# Nanobody design against a Paenibacillus phosphopantetheine-binding protein

The most distinctive residue of this site is the serine of an Asp-Ser-Val motif at the start of a helix. In carrier proteins, such a serine typically bears the phosphopantetheine arm. The target here was a phosphopantetheine-binding protein from Paenibacillus, possibly a single domain of it, and the binder was a 123-residue nanobody.

Target sequence: MVTDPRLPSLRQAVAELLGRSDLSQTLDENESLQSLGLDSVKLINLVIMIEKQYAVMFDDSELLNENFDTLNKIMAKIDEKAGARA

Starting nanobody: QVQLVESGGGLVQAGGSLRLSCAASGRTSSTKYMGWFRQAPGKERESVAAIRLSSGLAHYADSVKGRFTISRDNSKNTVYLQMNSLKPEDTAVYYCAAWLPSEYDPTRVLYYWGQGTQVTVSS

Backbone model:
């Protein structure tokens, strides 16, 4: 997904959670968010934003850093939930 | 709206323990998460811990993992933060927060905040 229309909004959310306003334009979609400081509690804040914005619901068992560690993984998880309804 | 009242802050020596409480009132039925933030002088406010009220699933900042425990008592609409092995760097004002998703800006998390309770850890 080279130019996914969801990327600007996801970059902004991550930039705010990390306190890094530069990331709203520059965050690479394969960059490890854990390496940038996205700990478990910040991950939960991010997941809450995603569930609301995209009308999806993640199970507690899915709330692991490995599932959301890059923007590409986040987009794949969103697609997985949207596709399951289809 | 949700109203939050913190208690349990104070002065403690390094290595000691404190237990913070946050009682929620008002329209609490829509709240999915409650948690704790802290702010030290000259620093940005940071997330410390969060708990999902329905399941009790807890999440922590790396800096407190293994030392702090968040828990809830849904019958009292109250969450607790048990803080063990306290260090001088844990000194901050601790704020309780209740999370509600934004209806108008889904990239933002809306929090209701308490007034804060001071925790001071002396060396």
């Amino acid at each position: 997904m080279v130019t996914d229309p969801r990327l600007p909004s996801l970059r902004q959310a991550v930039a705010e959670l990390l306190g890094r306003s530069d990331l709203s334009q520059t965050l690479d979609e394969n960059e490890s968010l854990q390496s940038l400081g996205l700990d478990s509690v910040k991950l939960i804040n991010l997941v809450i934003m995603i569930e609301k914005q995209y009308a999806v619901m993640f199970d507690d068992s899915e709330l692991l850093n490995e599932n959301f560690d890059t923007l590409n993984k986040i987009m794949a998880k969103i697609d997985e939930k949207a596709g399951a309804r289809a | 709206q949700v109203q939050l009242v913190e208690s349990g802050g104070g002065l403690v020596q390094a290595g000691g323990s404190l237990r913070l409480s946050c009682a929620a009132s008002g329209r609490t039925s829509s709240t999915k998460y409650m948690g704790w933030f802290r702010q030290a002088p000259g620093k940005e406010r940071e997330s410390v811990a969060a708990i999902r009220l329905s399941s009790g699933l807890a999440h922590y900042a790396d800096s407190v993992k293994g030392r702090f425990t968040i828990s809830r008592d849904n019958s009292k609409n109250t969450v607790y933060l048990q803080m063990n092995s306290l260090k001088p760097e844990d000194t901050a004002v601790y704020y309780c927060a209740a999370w509600l998703p934004s209806e108008y800006d889904p990239t933002r998390v809306l929090y209701y905040w308490g007034q804060g309770t001071q925790v001071t850890v002396s060396s």

All structures were predicted, and every verdict on binding was computed from them rather than measured. Numbering runs sequentially along each chain, with no antibody scheme, making the target's motif serine Ser40. Each trial made substitutions in the best design so far, the incumbent, and was compared with it. The starting nanobody had no reliably predicted position on the target.

## CDR1 and the start of CDR2

In trial 1, introducing Y33K into the binder lowered its predicted affinity for the target. This replaced an aromatic ring in CDR1 with a flexible, positively charged chain. Neither version could be placed on the target with confidence, so contacts could not explain the difference. Tyr33 stayed.

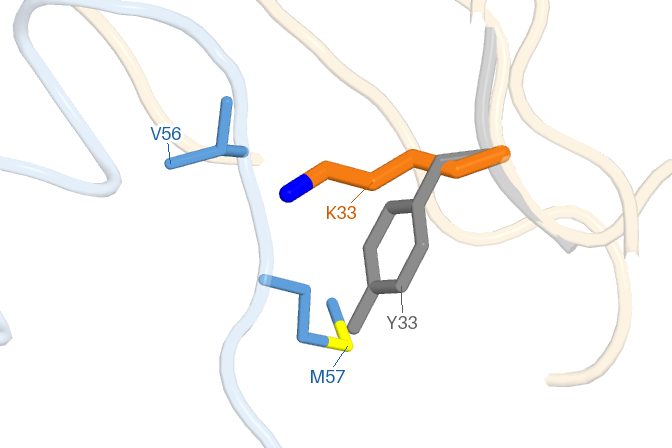
Y33K near target Val56 and Met57, with the old binder laid onto the new pose, the old side chain in gray, the new one in orange and target residues in blue. Here and below, any dashes link polar atoms that lie close in one sampled model; the text goes by what most predictions agree on, which may be fewer bonds.

With A50I introduced in trial 2, the predicted affinity rose. A credible complex now appeared, in which the binder's Ile50, in CDR2, rested against Val41 and Ile44 on the target helix that begins at Ser40. Alanine offers only a methyl group, and the longer, branched isoleucine probably reached and covered this hydrophobic surface. A50I became the incumbent.

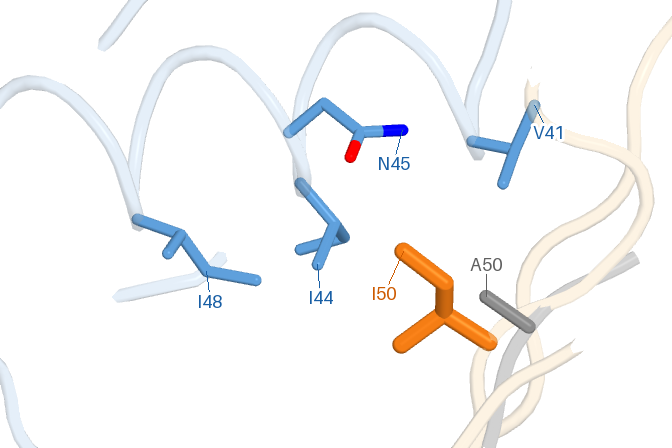
A50I beside target Val41, Ile44, Asn45 and Ile48.

Trial 3, Y33E + I50T, left predicted affinity greatly diminished versus the incumbent. The binder's Tyr33 had lain against target Ile44 and Ile48, and its Ile50 against Val41 and Ile44, but the variant had no dependable pose. A carboxylate and a hydroxyl are both costly to bury against hydrocarbon, so either substitution could have done the damage. Neither was kept.

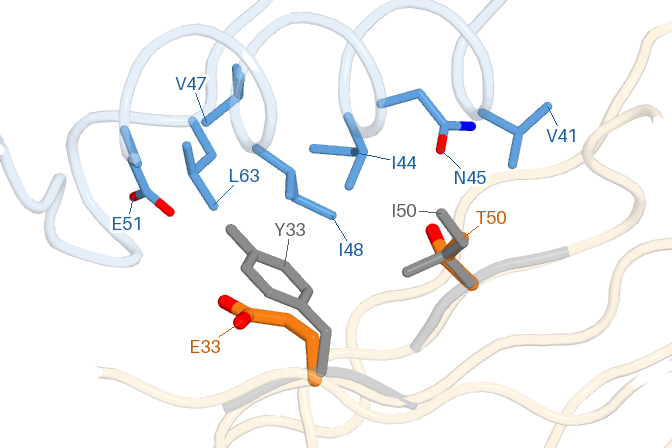
Y33E + I50T laid onto the earlier design's pose, near target Val41, Ile44, Ile48 and Glu51.

## The CDR2 loop

Consider S55L, trial 4, which was predicted to worsen binding. The binder's Ser55 had formed a hydrogen bond with Asp60 of the target, and with leucine there the docking became uncertain. Leucine cannot donate a side-chain hydrogen bond, and its bulk may have crowded a carboxylate that prefers water or polar partners. Ser55 was retained.

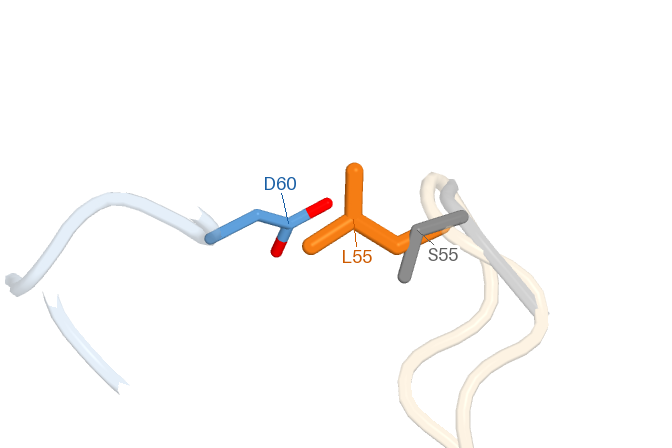
S55L laid onto the earlier design's pose, beside target Asp60.

Against the target, the I50N + R52K variant of trial 5 was predicted to perform far worse than the incumbent. The binder's Arg52 had lain against target Asp60, formed a salt bridge with it and hydrogen-bonded to the backbone of target Phe58. Lysine keeps the charge but lacks arginine's broad array of donors, while asparagine put a polar amide where Ile50 had met Val41 and Ile44. No trustworthy complex remained, and the pair was discarded with neither substitution isolated as the cause.

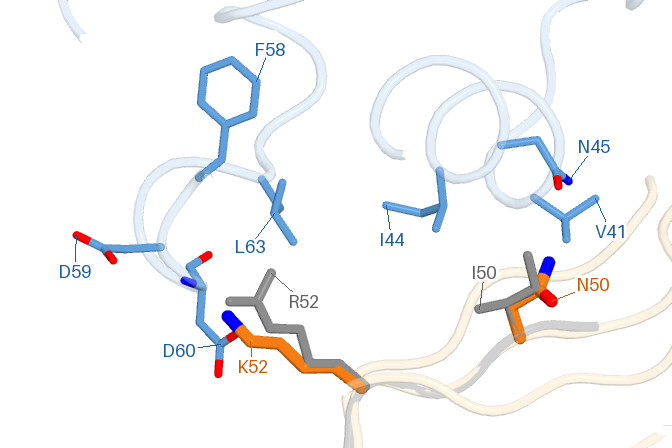
I50N + R52K laid onto the earlier design's pose, near target Val41, Ile44, Phe58 and Asp60.

Following H59Q in trial 6, predicted binding was reduced. The binder's His59 had hydrogen-bonded to target Ser40 and pressed against Ser40, Val41 and Ile44, whereas the glutamine variant could not be placed reliably. Glutamine can also form hydrogen bonds, which suggested that the flat ring of histidine was what had been missed. His59 stayed.

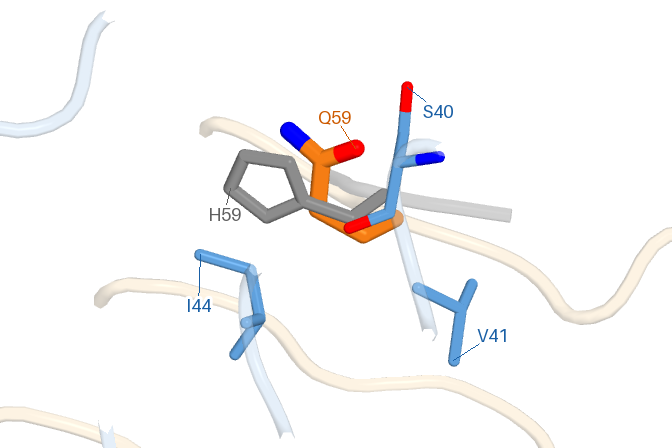
H59Q beside target Ser40, Val41 and Ile44.

## CDR1 and CDR3

Introducing Y33V + P106L in trial 7 lowered the predicted affinity. The binder's Tyr33 had covered target Ile44 and Ile48, while Pro106 in CDR3 had only grazed target Met57. The variant's position was uncertain. Valine may have been too short to replace the ring, but removing a proline can also loosen a loop. Both substitutions were dropped.

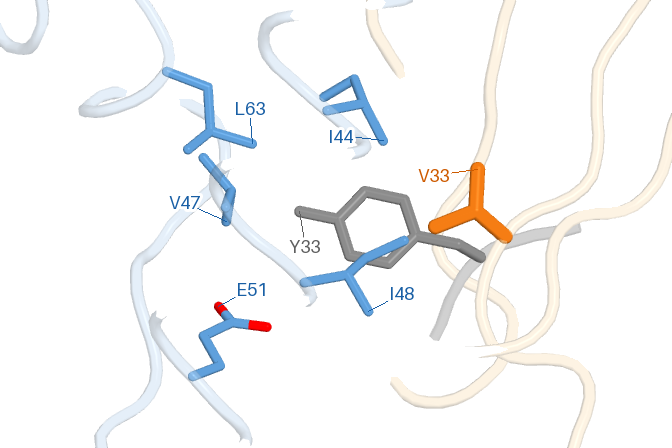
Y33V near target Ile44, Val47, Ile48 and Glu51.

With Y33I alone introduced in trial 8, the predicted affinity fell. The tyrosine's contacts with target Ile44 and Ile48 again gave way to an unsettled pose. Since isoleucine is thoroughly hydrophobic, that property was apparently not enough, and the reach or flat face of tyrosine probably mattered too. The incumbent was unchanged.

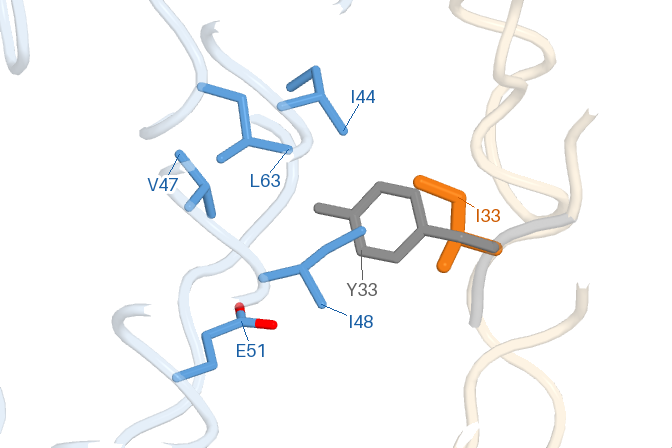
Y33I laid onto the earlier design's pose, near target Ile44, Val47, Ile48 and Glu51.

Trial 9, I50A + T107N, left predicted affinity diminished versus the incumbent. It removed the isoleucine that had met target Val41 and Ile44, and changed the CDR3 threonine that had touched target Ala55. As with the starting nanobody, which also had Ala50, no convincing complex emerged. The reversion could have accounted for this, though T107N was never tested alone. Neither went forward.

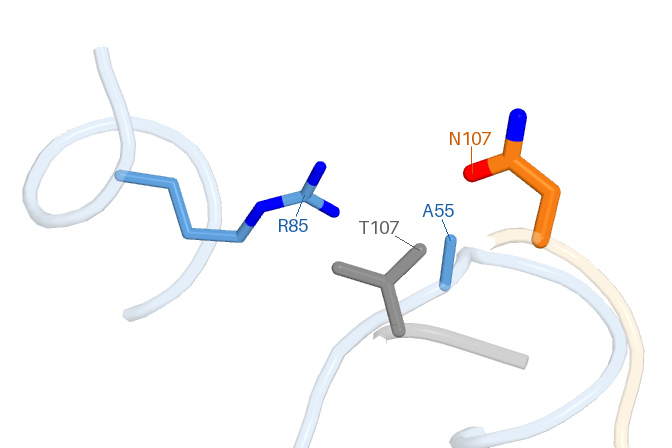
T107N laid onto the earlier design's pose, near target Ala55 and Arg85.

## The Ser40 helix and its neighbouring loop

Consider H59F, trial 10, which was predicted to improve binding greatly. The binder's Phe59 gave up histidine's hydrogen bond to target Ser40 and its contact with Val41, but still lay against Ser40 and Ile44 and now reached Leu63. A nonpolar ring between an isoleucine and a leucine was probably worth more than the lost bond.

Contacts also shifted elsewhere. The binder's Tyr60 backbone gained a hydrogen bond to target Ser40, and its Leu57 settled against target Asp60. Target Glu51 lost a salt bridge with the binder's Lys32 and gained a hydrogen bond from its Tyr33. The incumbent now carried A50I + H59F.

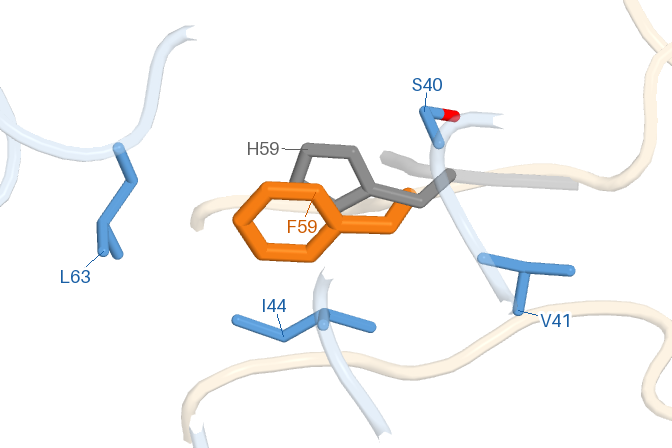
H59F among target Ser40, Val41, Ile44 and Leu63.

Against the target, the Y33T variant of trial 11 was predicted to perform worse than the incumbent. The binder's Tyr33 had covered target Ile44 and Ile48 while hydrogen-bonding to Glu51. Threonine merely brushed Ile48, and the binder's Leu57 also lost contact with target Asp60. Threonine has a hydroxyl, but presumably on too short a side chain to reach the glutamate. Tyr33 was kept.

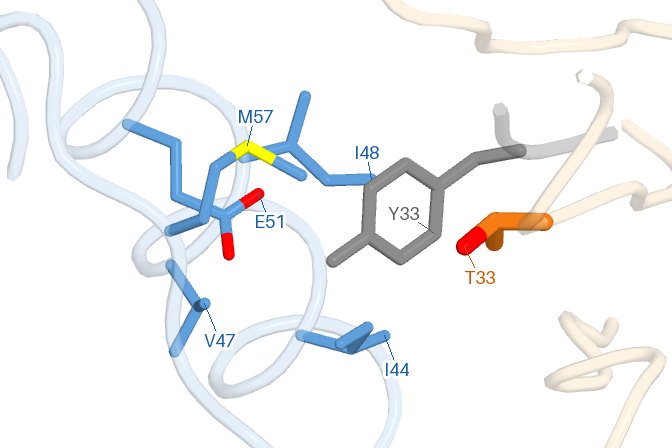
Y33T near target Ile44, Ile48 and Glu51.

Following R52M in trial 12, predicted binding was reduced. In this incumbent, the binder's Arg52 had formed salt bridges with target Glu51 and Asp60, hydrogen-bonded to the Phe58 backbone and touched Leu63. Methionine simply rested against Asp60. The binder's Lys32 recovered its salt bridge with Glu51, but this did not compensate. A long, neutral chain seemed a poor replacement for a guanidinium group between acidic residues, and Arg52 stayed.

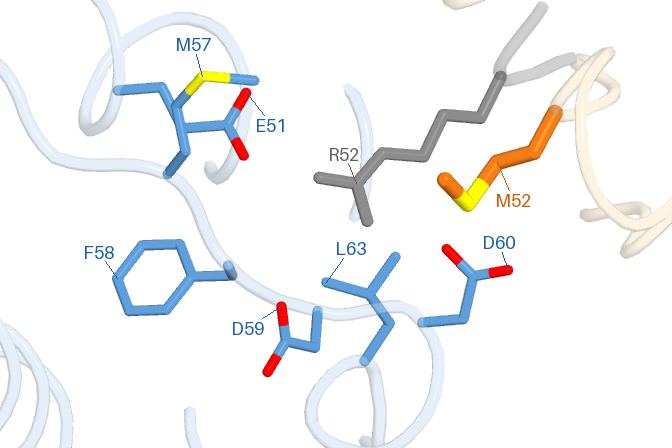
R52M near target Glu51, Phe58, Asp60 and Leu63.

Introducing I50Y in trial 13 sharply lowered the predicted affinity. The binder's Ile50 had fitted against target Val41 and Ile44, and with tyrosine there no reliable pose was found. The large, rigid ring probably overfilled a space that alanine had underfilled. Ile50 remained.

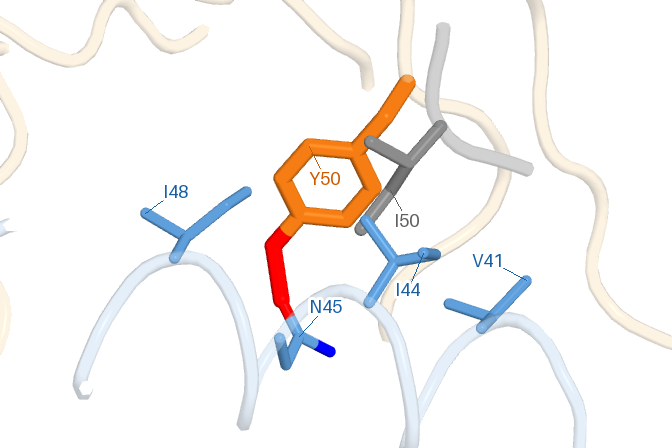
I50Y beside target Val41, Ile44, Asn45 and Ile48.

With L57Y + F59L introduced in trial 14, the predicted affinity fell steeply. The binder's Leu57 had touched target Asp60 and Leu63, and its Phe59 had touched Ser40, Ile44 and Leu63. The variant could not be docked with confidence. Tyrosine may have crowded the target's loop, or leucine may have failed to fill the space left by the ring. The two could not be separated, and both were rejected.

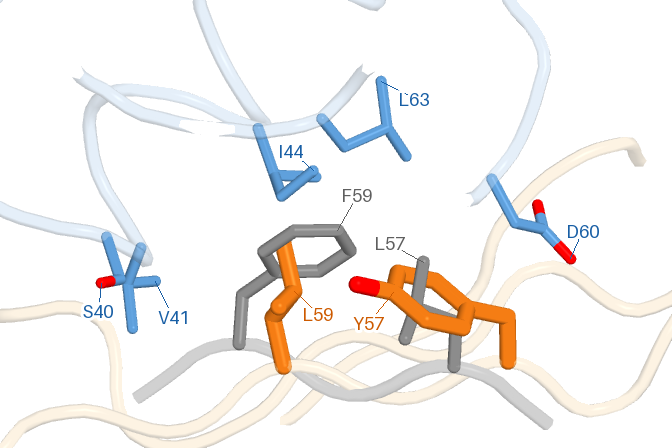
L57Y + F59L near target Ser40, Ile44, Asp60 and Leu63.

## Around target Ile48 and Ser40

Trial 15, S54G + Y111W, left predicted affinity improved over the incumbent. Binder position 54 made no consistent target contact as either serine or glycine. In CDR3, Tyr111 had only skimmed target Asn45, whereas Trp111 lay against Ile48. The broader indole covering a hydrophobic side chain was a plausible explanation, but glycine could also have eased the CDR2 turn, and neither was tested alone. Both entered the incumbent.

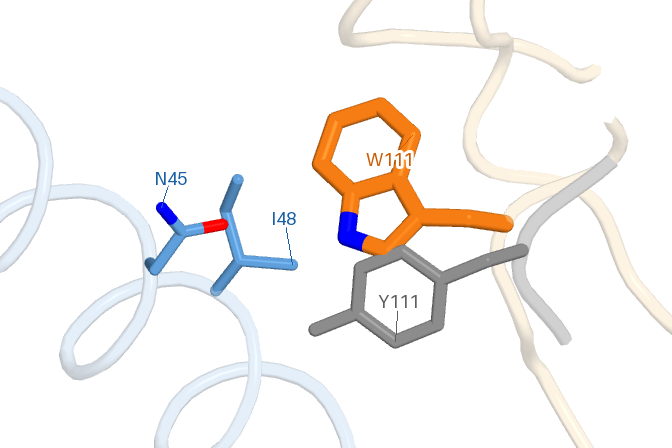
Y111W beside target Asn45 and Ile48.

Consider F59Y, trial 16, which was predicted to worsen binding greatly. The binder's Tyr59 still met target Ser40 and Ile44 but lost phenylalanine's contact with Leu63. The only chemical difference was a hydroxyl at the ring's tip, which perhaps found neither room nor a polar partner near that leucine. Phe59 was retained.

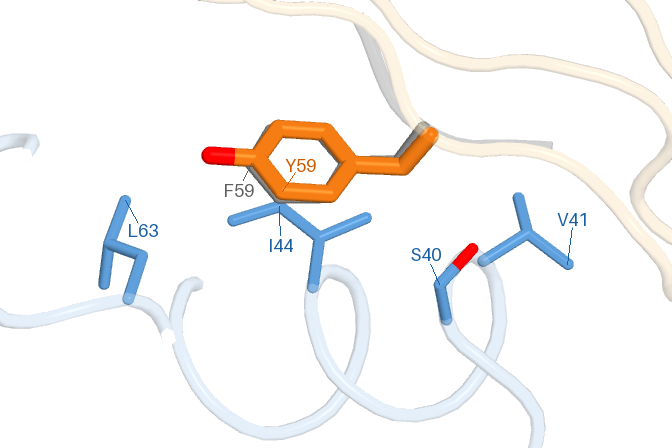
F59Y among target Ser40, Val41, Ile44 and Leu63.

## The assembled interface

The best design overall came from trial 15 and carried A50I + S54G + H59F + Y111W. Its predicted binding was far better than the starting nanobody's, and its interface was modelled with confidence.

Final nanobody: QVQLVESGGGLVQAGGSLRLSCAASGRTSSTKYMGWFRQAPGKERESVAIIRLGSGLAFYADSVKGRFTISRDNSKNTVYLQMNSLKPEDTAVYYCAAWLPSEYDPTRVLWYWGQGTQVTVSS

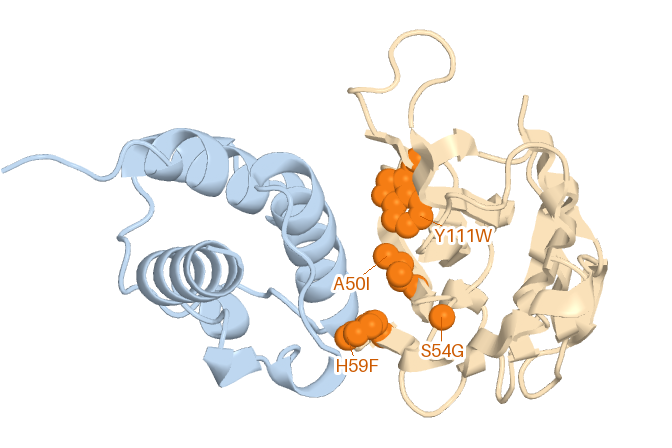
The whole final complex, with the target in pale blue, the binder in pale orange and the side chains that differ from the start as orange spheres.

The predictions favored a binder that covered the target's hydrophobic stripe of Val41, Ile44 and Ile48, together with nearby Leu63. Binder position 50 called for a medium-sized aliphatic side chain, isoleucine, and position 59 for a nonpolar ring, phenylalanine. Tyrosine suited position 33, spanning Ile44 and Ile48 with its hydroxyl reaching Glu51. The binder's Trp99 and Trp111 also covered Ile48, although Trp99 was never varied and Trp111 arrived together with Gly54.

At the acidic edge, the predictions favored arginine at binder position 52, bridging target Glu51 and Asp60, and a small hydrogen-bond donor, serine, at 55. The binder's framework contributed untested contacts, with Ser47 hydrogen-bonding to target Asn45 and the Tyr60 backbone to Ser40 and Val41. The binder's Asp62 formed a backbone hydrogen bond to target Asp39, though this brought like charges close.

The predictions disfavored shorter or charged replacements for the binder's Tyr33, alanine or tyrosine at 50, methionine at 52, leucine at 55, and glutamine or tyrosine at 59. Polar residues at 50 also fared badly, though only in paired substitutions. Overall, the computed preference was for closely fitted hydrophobic side chains over the helix, with positive charge and hydrogen-bond donors facing the acidic residues beside it.